Designing a minibinder against TonB

The target is the energy transducer TonB from Ekhidna sp.

Target sequence: MKTIASICFILTVALSTAQELDSMSSKYPGVYTIVDEPASFPGGLVAFYDFLDSEMGYPETALKEGVEGRIFVELIVEENGELTNMRVAKGIGSGCDEEAMRAIAKSSPWNPGKINGKPVRQILIQNILFKLEDGKKD

Starting binder sequence: SREASAEDFRIAFAKGETYEELKEDLQILMEILVSLSESEELKEQIIAYYNDQIALLKEVYEEVQAQ

A model of the two together, with the target as the first chain:
């Protein structure tokens, strides 16, 4: 009876299967979308809202044109927390796309995503809201 | 984790985001990530994950409404 050999075989198959299932696509080899611990801005969502509030302005063109909406930015959080491969997946124009990209770039580095406690490359879609409000006096 | 997501949804509601806005956001995120995937199994995992997130969003919304 080869108990140690059986355990090693099971682990090898499971790791191979998990690695295959976790691959995104040929465009982003070795990048995960579903992880055990998601990548995050240091301090979490509240800290991220505070950072964006202090870092972002409302573009003048967008103000004049009354443009508002959500921008969805695709990015990779690297194993060391660097933000790379940023692109606008869905934008609203009028300078808002560029402003969102600039602010997110300034938020680097993040805490990386993790699988089994180990940092991995993770693709994220980060959304940014531009909203015009009469009641907002900030 | 699911509890971390629930707390994020509570924070978003406190910031004035609506249930409809957040649900739409999750649907758009799901669609974008599915479009990036070439594996049918990975697409299914993404869909299952975001459908669970949408279900959780509804639970949190109802919780907030009850308060």
């Amino acid at each position: 009876m080869k108990t140690i050999a059986s355990i090693c075989f099971i682990l090898t198959v499971a790791l191979s299967t998990a690695q295959e299932l976790d691959s995104m696509s040929s465009k982003y080899p070795g990048v995960y979308t579903i992880v055990d611990e998601p990548a995050s801005f240091p301090g979490g969502l509240v800290a991220f809202y505070d950072f964006l509030d202090s870092e972002m302005g409302y573009p003048e063109t967008a103000l004049k044109e009354g443009v508002e909406g959500r921008i969805f930015v695709e990015l990779i959080v690297e194993e060391n927390g660097e933000l790379t491969n940023m692109r606008v997946a869905k934008g609203i124009g009028s300078g808002c796309d560029e402003e969102a990209m600039r602010a997110i770039a300034k938020s680097s580095p993040w805490n990386p995503g993790k699988i089994n406690g180990k940092p991995v490359r993770q693709i994220l879609i980060q959304n940014i809201l531009f909203k015009l409000e009469d009641g907002k006096k900030d | 984790s699911r509890e971390a997501s629930a707390e994020d949804f509570r924070i978003a509601f406190a910031k004035g985001e609506t249930y409809e806005e957040l649900k739409e956001d999750l649907q758009i995120l799901m669609e974008i990530l599915v479009s990036l995937s070439e594996s049918e199994e990975l697409k299914e995992q993404i869909i299952a994950y975001y459908n669970d997130q949408i279900a959780l969003l509804k639970e949190v919304y109802e919780e907030v409404q009850a308060q």

All the structures here, and the effects judged at their interfaces, are computational predictions rather than measurements.

Would you expect I32V, in the binder's second helix, to loosen its hold on the target? Yes, the predicted hold loosens. I32 lies against the target's strand residues F72, A89 and I125, whereas valine keeps only I125. Valine is just one carbon smaller, but that apparently leaves it too short to span this hydrophobic patch. The starting design remains our baseline.

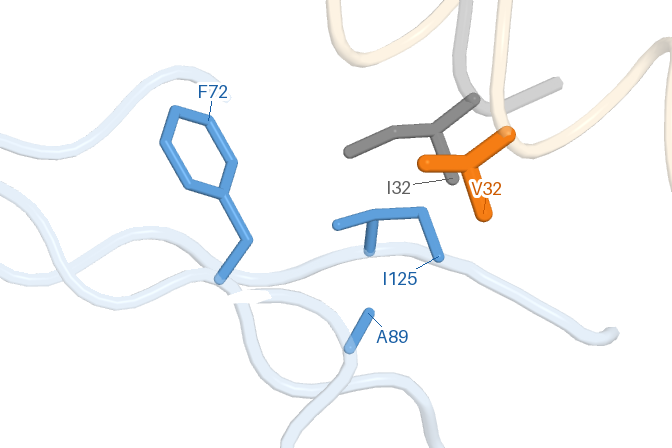
Close-up of I32V, with the old side chain in gray, the new one in orange, and target residues F72, A89 and I125 in blue. Only one of the repeated predictions is pictured each time, with dashes for its possible hydrogen bonds; the text goes by what most predictions agree on, which may be fewer bonds.

How does the S5D variant bind compared with the baseline? It is predicted to bind about as well. The replacement puts a negative charge on the first helix, but neither serine nor aspartate makes lasting contact with the target, which probably explains the indifference. S5 stays.

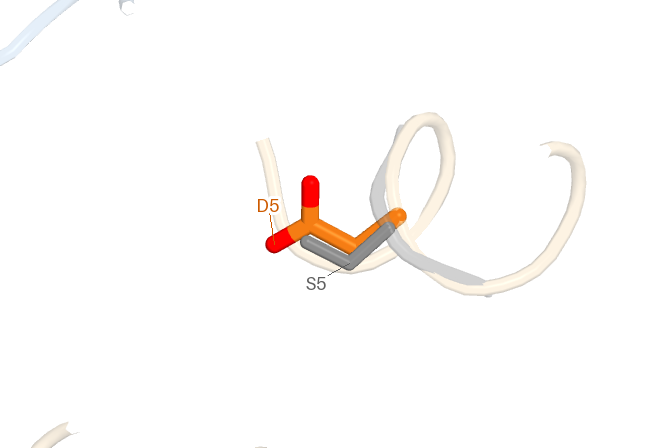
Close-up of S5D, with no target residue near enough to be drawn.

Is E21A, in the second helix, worth making? Not for binding, where little change is expected. The glutamate only grazes the target's R70 and K131, and alanine still brushes R70. Opposite charges can be neighbours without forming a steady salt bridge, and this glutamate seems to contribute little. The baseline is unchanged.

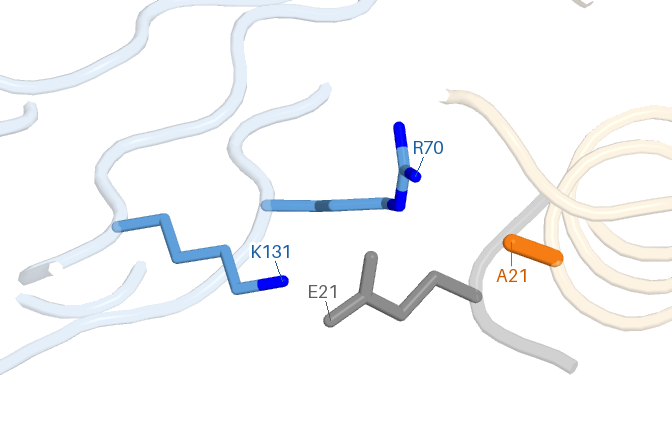
Close-up of E21A with target residues R70 and K131.

Would the A12K variant outcompete the baseline for the target? Yes, by the prediction it plausibly would. A12, in the first helix, hardly reaches the target's Y49, while lysine settles against the target's L45, and the binder shifts its position. Lysine has a long hydrocarbon stem that can cover a leucine, so the gain may come from that packing, from the shift, or from both. A12K joins the baseline.

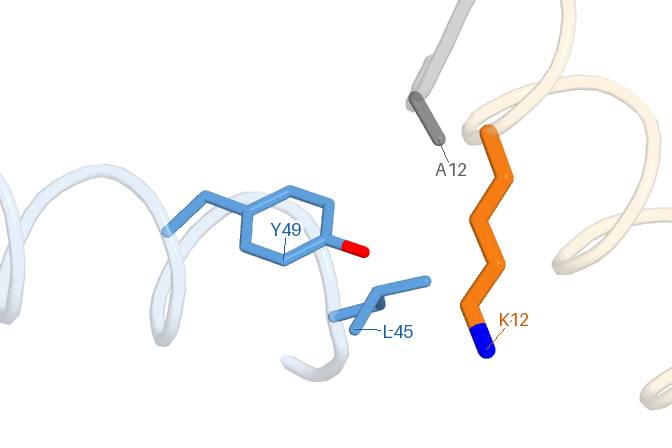
Close-up of A12K with target residues L45 and Y49.

Should I28T weaken the grip of this new baseline? No, the modelled grip is much the same. Isoleucine at this second-helix position rests on the target's F72, and so does threonine. Threonine is smaller and more polar, but its branched shape and methyl group may be all the ring requires here. With no clear gain, I28 stays.

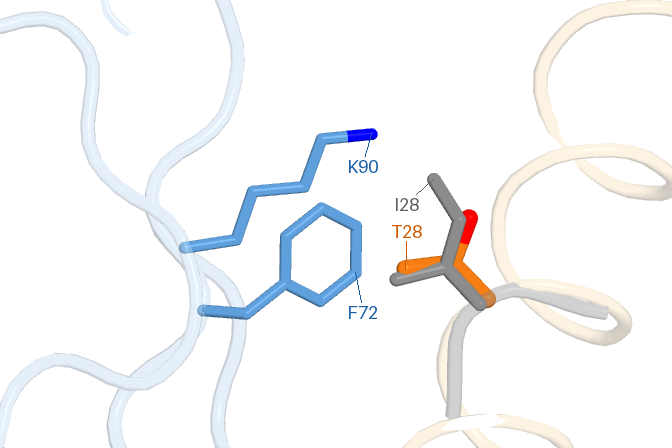
Close-up of I28T with target residues F72 and K90.

How does L42I, in the third helix, compare with the baseline? Its computed binding is about equal. In the baseline, L42 only skims the target's T33. Isoleucine leans on the target's M24 instead, and the binder's I46 comes to rest on T33. These added contacts bring no evident benefit, and the replacement is not kept.

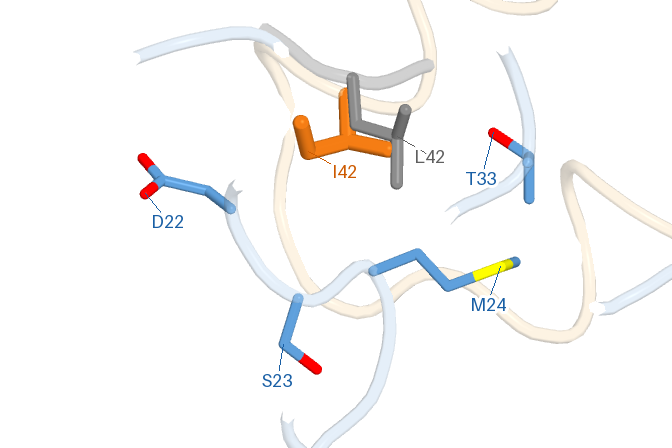
Close-up of L42I with target residues D22, S23, M24 and T33.

Is there anything to gain from D25Q? Not in binding, which is predicted to stay about level. D25, in the second helix, lies against the target's R70 and forms a salt bridge with it. Neutral glutamine keeps the packing and gives up the bridge. Perhaps the charge is dispensable because the binder's E17 also pairs with that arginine. The baseline keeps D25.

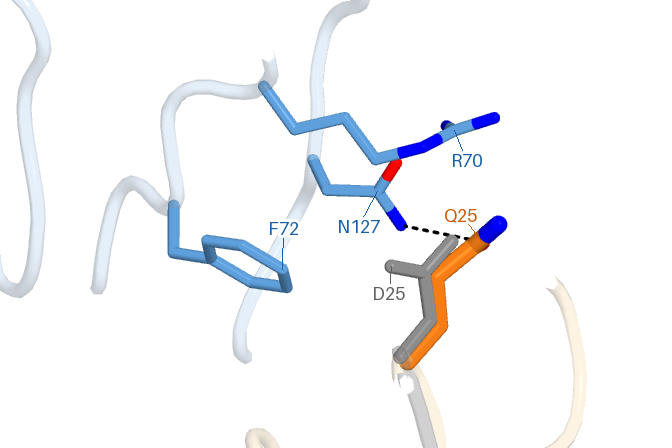
Close-up of D25Q with target residues R70, F72 and N127.

Would E17Y beat the baseline in a contest for TonB? No, it is predicted to lose. E17 sits in the loop between the first two helices, where it forms its salt bridge with the target's R70. Tyrosine trades this for packing against the target's L129. Elsewhere, the binder's K15 and E24 gain salt bridges to the target's D53 and R70 respectively, and its D25 meets the target's F72. These apparently cannot make up for the loop's lost charge pair, so E17 stays.

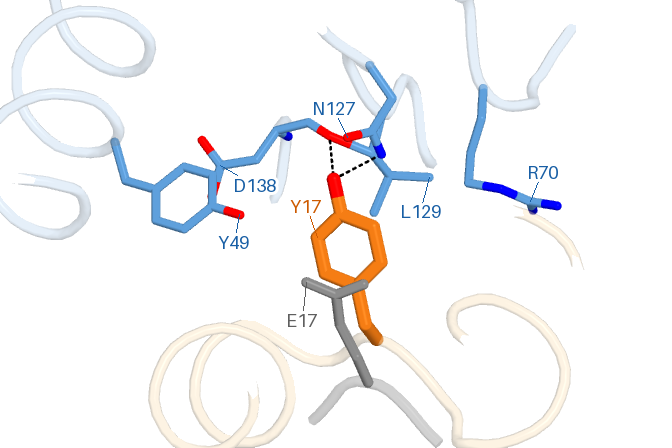
Close-up of E17Y with target residues Y49, R70, N127, L129 and D138.

Would you expect E17I, at the same loop position, to loosen the hold? Yes, the computed hold is weaker. Isoleucine cannot form the salt bridge and makes only glancing contact with the target's Y49 and R70. A new hydrogen bond from the binder's D25 to the target's N127 does not rescue it. With both an aromatic and an aliphatic replacement set aside, the negative charge looks like the useful feature here.

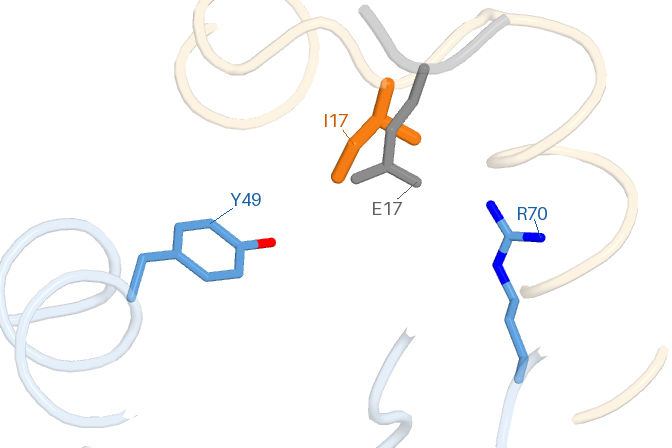
Close-up of E17I with target residues Y49 and R70.

How tightly does the L22I variant bind next to the baseline? About as tightly, according to the prediction. Neither side chain at this second-helix position steadily touches the target. The binder's K12 gains a hydrogen bond to the target's Y49, and its D25 reaches the target's F72, but these adjustments seem to count for little. L22 is retained.

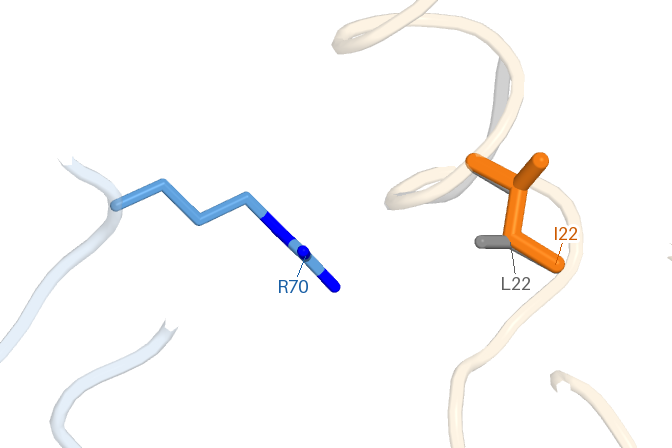
Close-up of L22I with target residue R70.

What about I28N: is it worth having? Probably not, since binding is predicted to fall. Asparagine still contacts the target's F72, as isoleucine does, and adds a hydrogen bond to the target's K90. Threonine is tolerated here, so polarity alone is an unlikely explanation. More plausibly, an amide with no methyl group covers the ring poorly and gives up favorable interactions with water that the new bond does not repay. I28 remains.

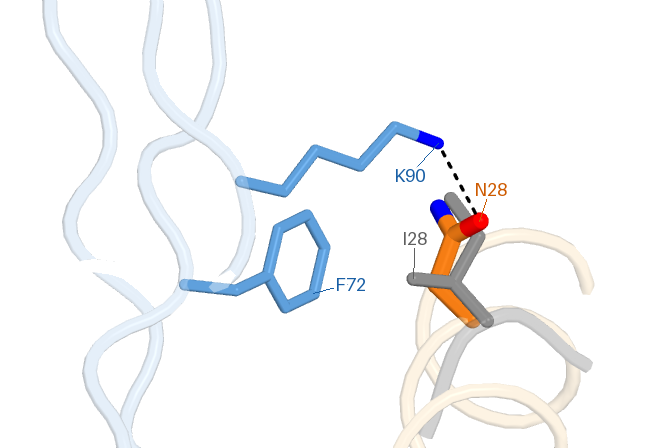
Close-up of I28N with target residues F72 and K90.

Could the I32L variant displace the baseline from the target? Plausibly not, as the predictions have them evenly matched. Leucine reaches the target's F72, A89 and I125 just as isoleucine does. Set beside the valine result, this suggests that the patch needs enough hydrophobic bulk and cares less about where the side chain branches. The baseline keeps I32.

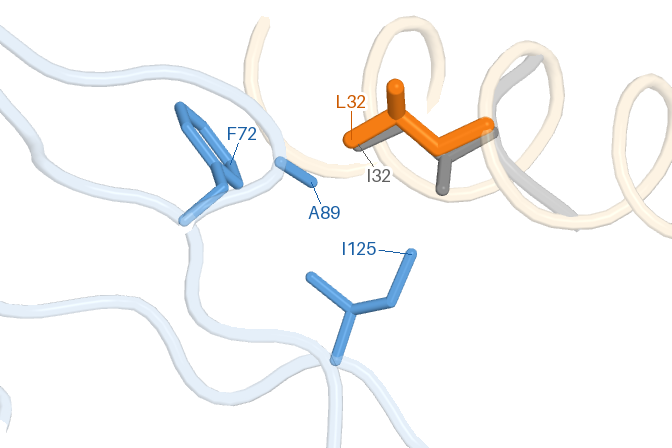
Close-up of I32L with target residues F72, A89 and I125.

Does L33A, next along the second helix, slacken the binder's hold? Yes, a looser hold is predicted. Leucine presses against the target's I125, which alanine can scarcely reach. The binder's E38 also loses a hydrogen bond to the target's S26. The simplest reading is that the shorter side chain leaves a hydrophobic surface poorly covered, and the variant is dropped.

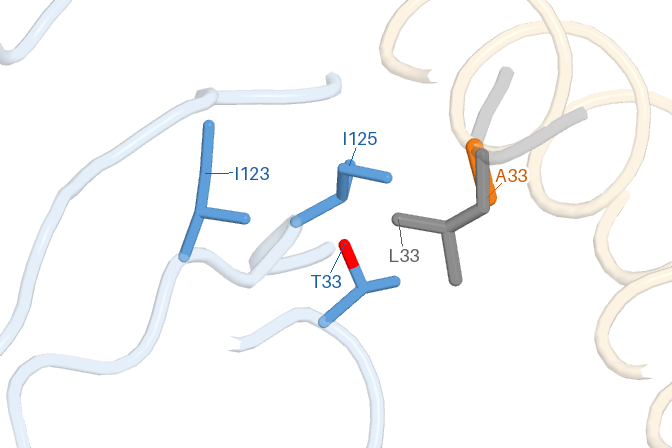
Close-up of L33A with target residues T33, I123 and I125.

How does the I11W variant bind relative to the baseline? More weakly, in the model. I11, in the first helix, nestles against L45, V46 and Y49 on a target helix. Tryptophan touches the same residues, but the binder's K15 loses its packing on the target's Y49. The large ring may crowd a site that isoleucine already fills well. I11 stays.

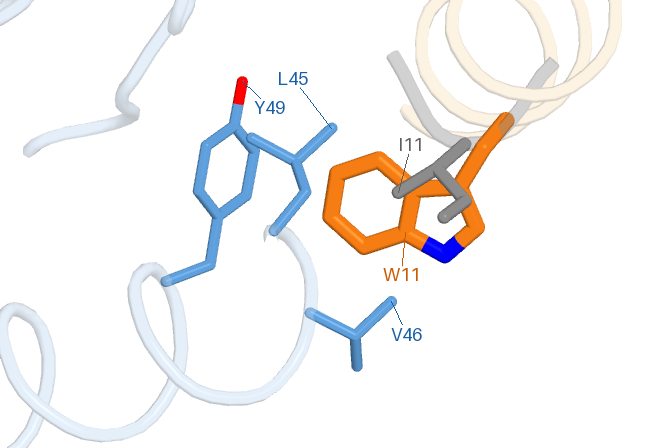
Close-up of I11W with target residues L45, V46 and Y49.

Would L33N be a useful replacement? Probably not, because predicted binding drops. Where leucine packs against the target's I125, asparagine only brushes that residue and the target's T33. The binder's L36 comes away from the target's E74, and its E38 loses a hydrogen bond to the target's S26. The binder does gain salt bridges from K15 and E21 to the target's D53 and K131, and packing from E17 onto the target's L129. As with alanine, though, lost hydrophobic contact seems to dominate, and L33 stays.

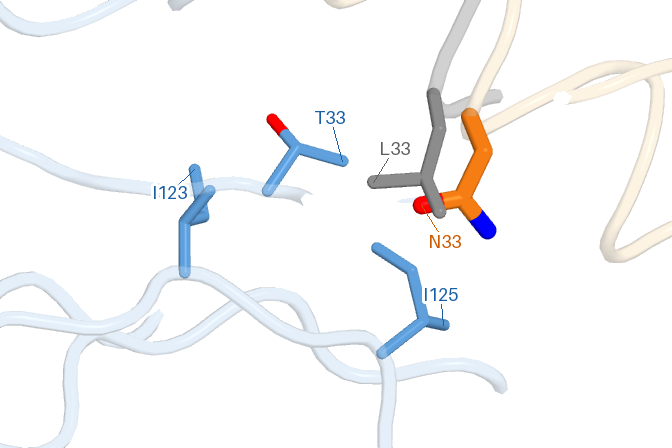
Close-up of L33N with target residues T33, I123 and I125.

Would the E41Q variant outcompete the baseline? Plausibly not, for their computed binding is about the same. Neither residue at this third-helix position holds a contact with the target. The binder's D25 and I46 pick up the target's F72 and T33 respectively, while its E38 loses a hydrogen bond to the target's S26. That hints that losing this bond is not the main trouble with the L33 variants. E41Q is not carried forward.

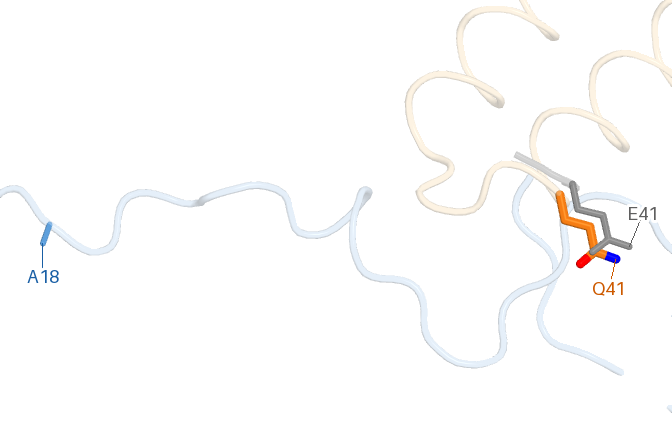
Close-up of E41Q with target residue A18.

Would you expect L42M to loosen the hold? No, the predicted hold is essentially unchanged. Leucine's faint contact with the target's T33 gives way to methionine lying against the target's E20. Leucine, isoleucine and methionine fare alike despite having different partners, so this position appears forgiving, at least among hydrophobic side chains. The baseline keeps L42.

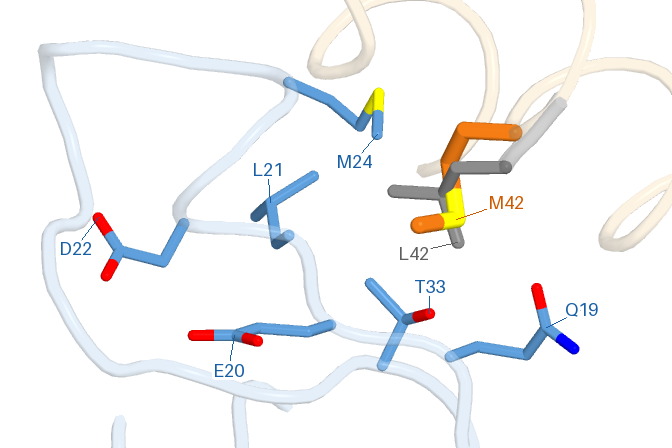
Close-up of L42M with target residues Q19, E20, L21, D22, M24 and T33.

How does the D8P variant compare with the baseline? It is predicted to bind far more weakly. D8, in the first helix, rests against the target's L45, and proline all but loses that contact. The binder shifts, bringing its D25 onto the target's F72 and its L33 and I46 onto the target's T33. Proline lacks the backbone hydrogen that a helix uses for hydrogen bonding, so the large loss may reflect a distorted helix as much as a missing aspartate. D8 stays.

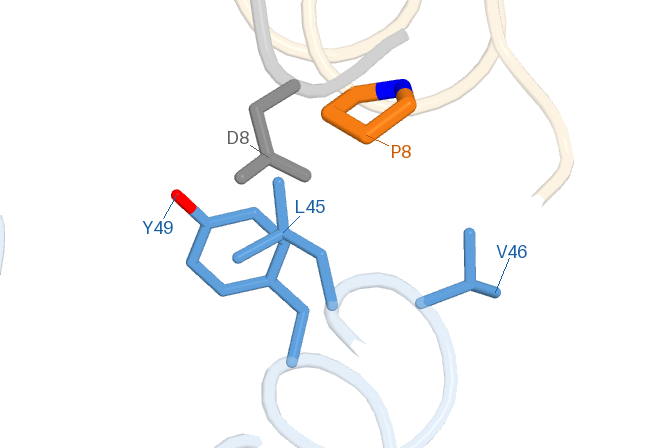
Close-up of D8P, with the old binder laid onto the new pose, showing target residues L45, V46 and Y49.

Is L29E, in the second helix, worth making? Probably, yes: a large gain in binding is predicted. Leucine sits against the target's F72 and I125. Glutamate preserves both contacts and adds a hydrogen bond to the target's N127, while the binder's D25 also settles onto F72. That D25 contact appears in several variants that bring no gain, so the likelier cause is glutamate itself, with its stem on the hydrophobic patch and its carboxylate meeting the amide beside it. L29E joins the baseline.

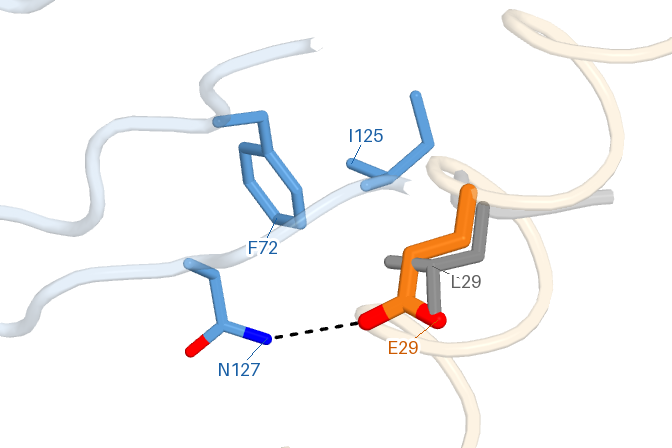
Close-up of L29E with target residues F72, I125 and N127.

The best design overall carries A12K and L29E. It is predicted to bind far better than the starting design, and its interface is modelled with confidence.

Final binder sequence: SREASAEDFRIKFAKGETYEELKEDLQIEMEILVSLSESEELKEQIIAYYNDQIALLKEVYEEVQAQ

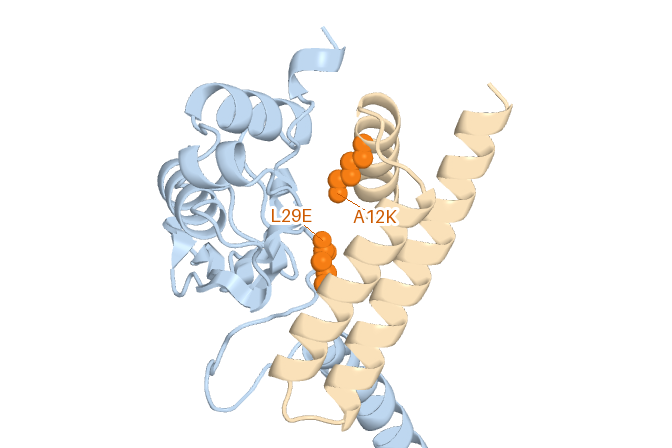
The whole final complex, with the target in pale blue, the binder in pale orange, and the side chains changed by A12K and L29E as orange spheres.

So what does this target want from a binder? The predictions favor a second helix that covers the target's strand residues F72, A89 and I125. On the binder, that means isoleucine or leucine at 32, leucine at 33, and isoleucine or threonine at 28. They especially favor glutamate at 29, which keeps its packing while hydrogen bonding to the target's N127.

Against the target's helical L45, V46 and Y49, the predictions favor an intact first helix bearing D8, a moderately sized hydrophobic I11, and the long side chains of K12 and K15. They also favor an acidic residue at binder position 17 to pair with the target's R70. The binder's L36 and E38 contact the target loop around M24 to S26, though no variant tests them directly. Binder positions 5, 21, 22, 25, 41 and 42 tolerate the replacements tried.

The predictions argue against shrinking the binder's side chains at 32 or 33, placing asparagine at 28 or 33, removing the charge at 17, enlarging 11 to tryptophan, or putting proline at 8. They favor a new polar contact when it comes on top of the existing hydrophobic fit and leaves the loop's salt bridge in place.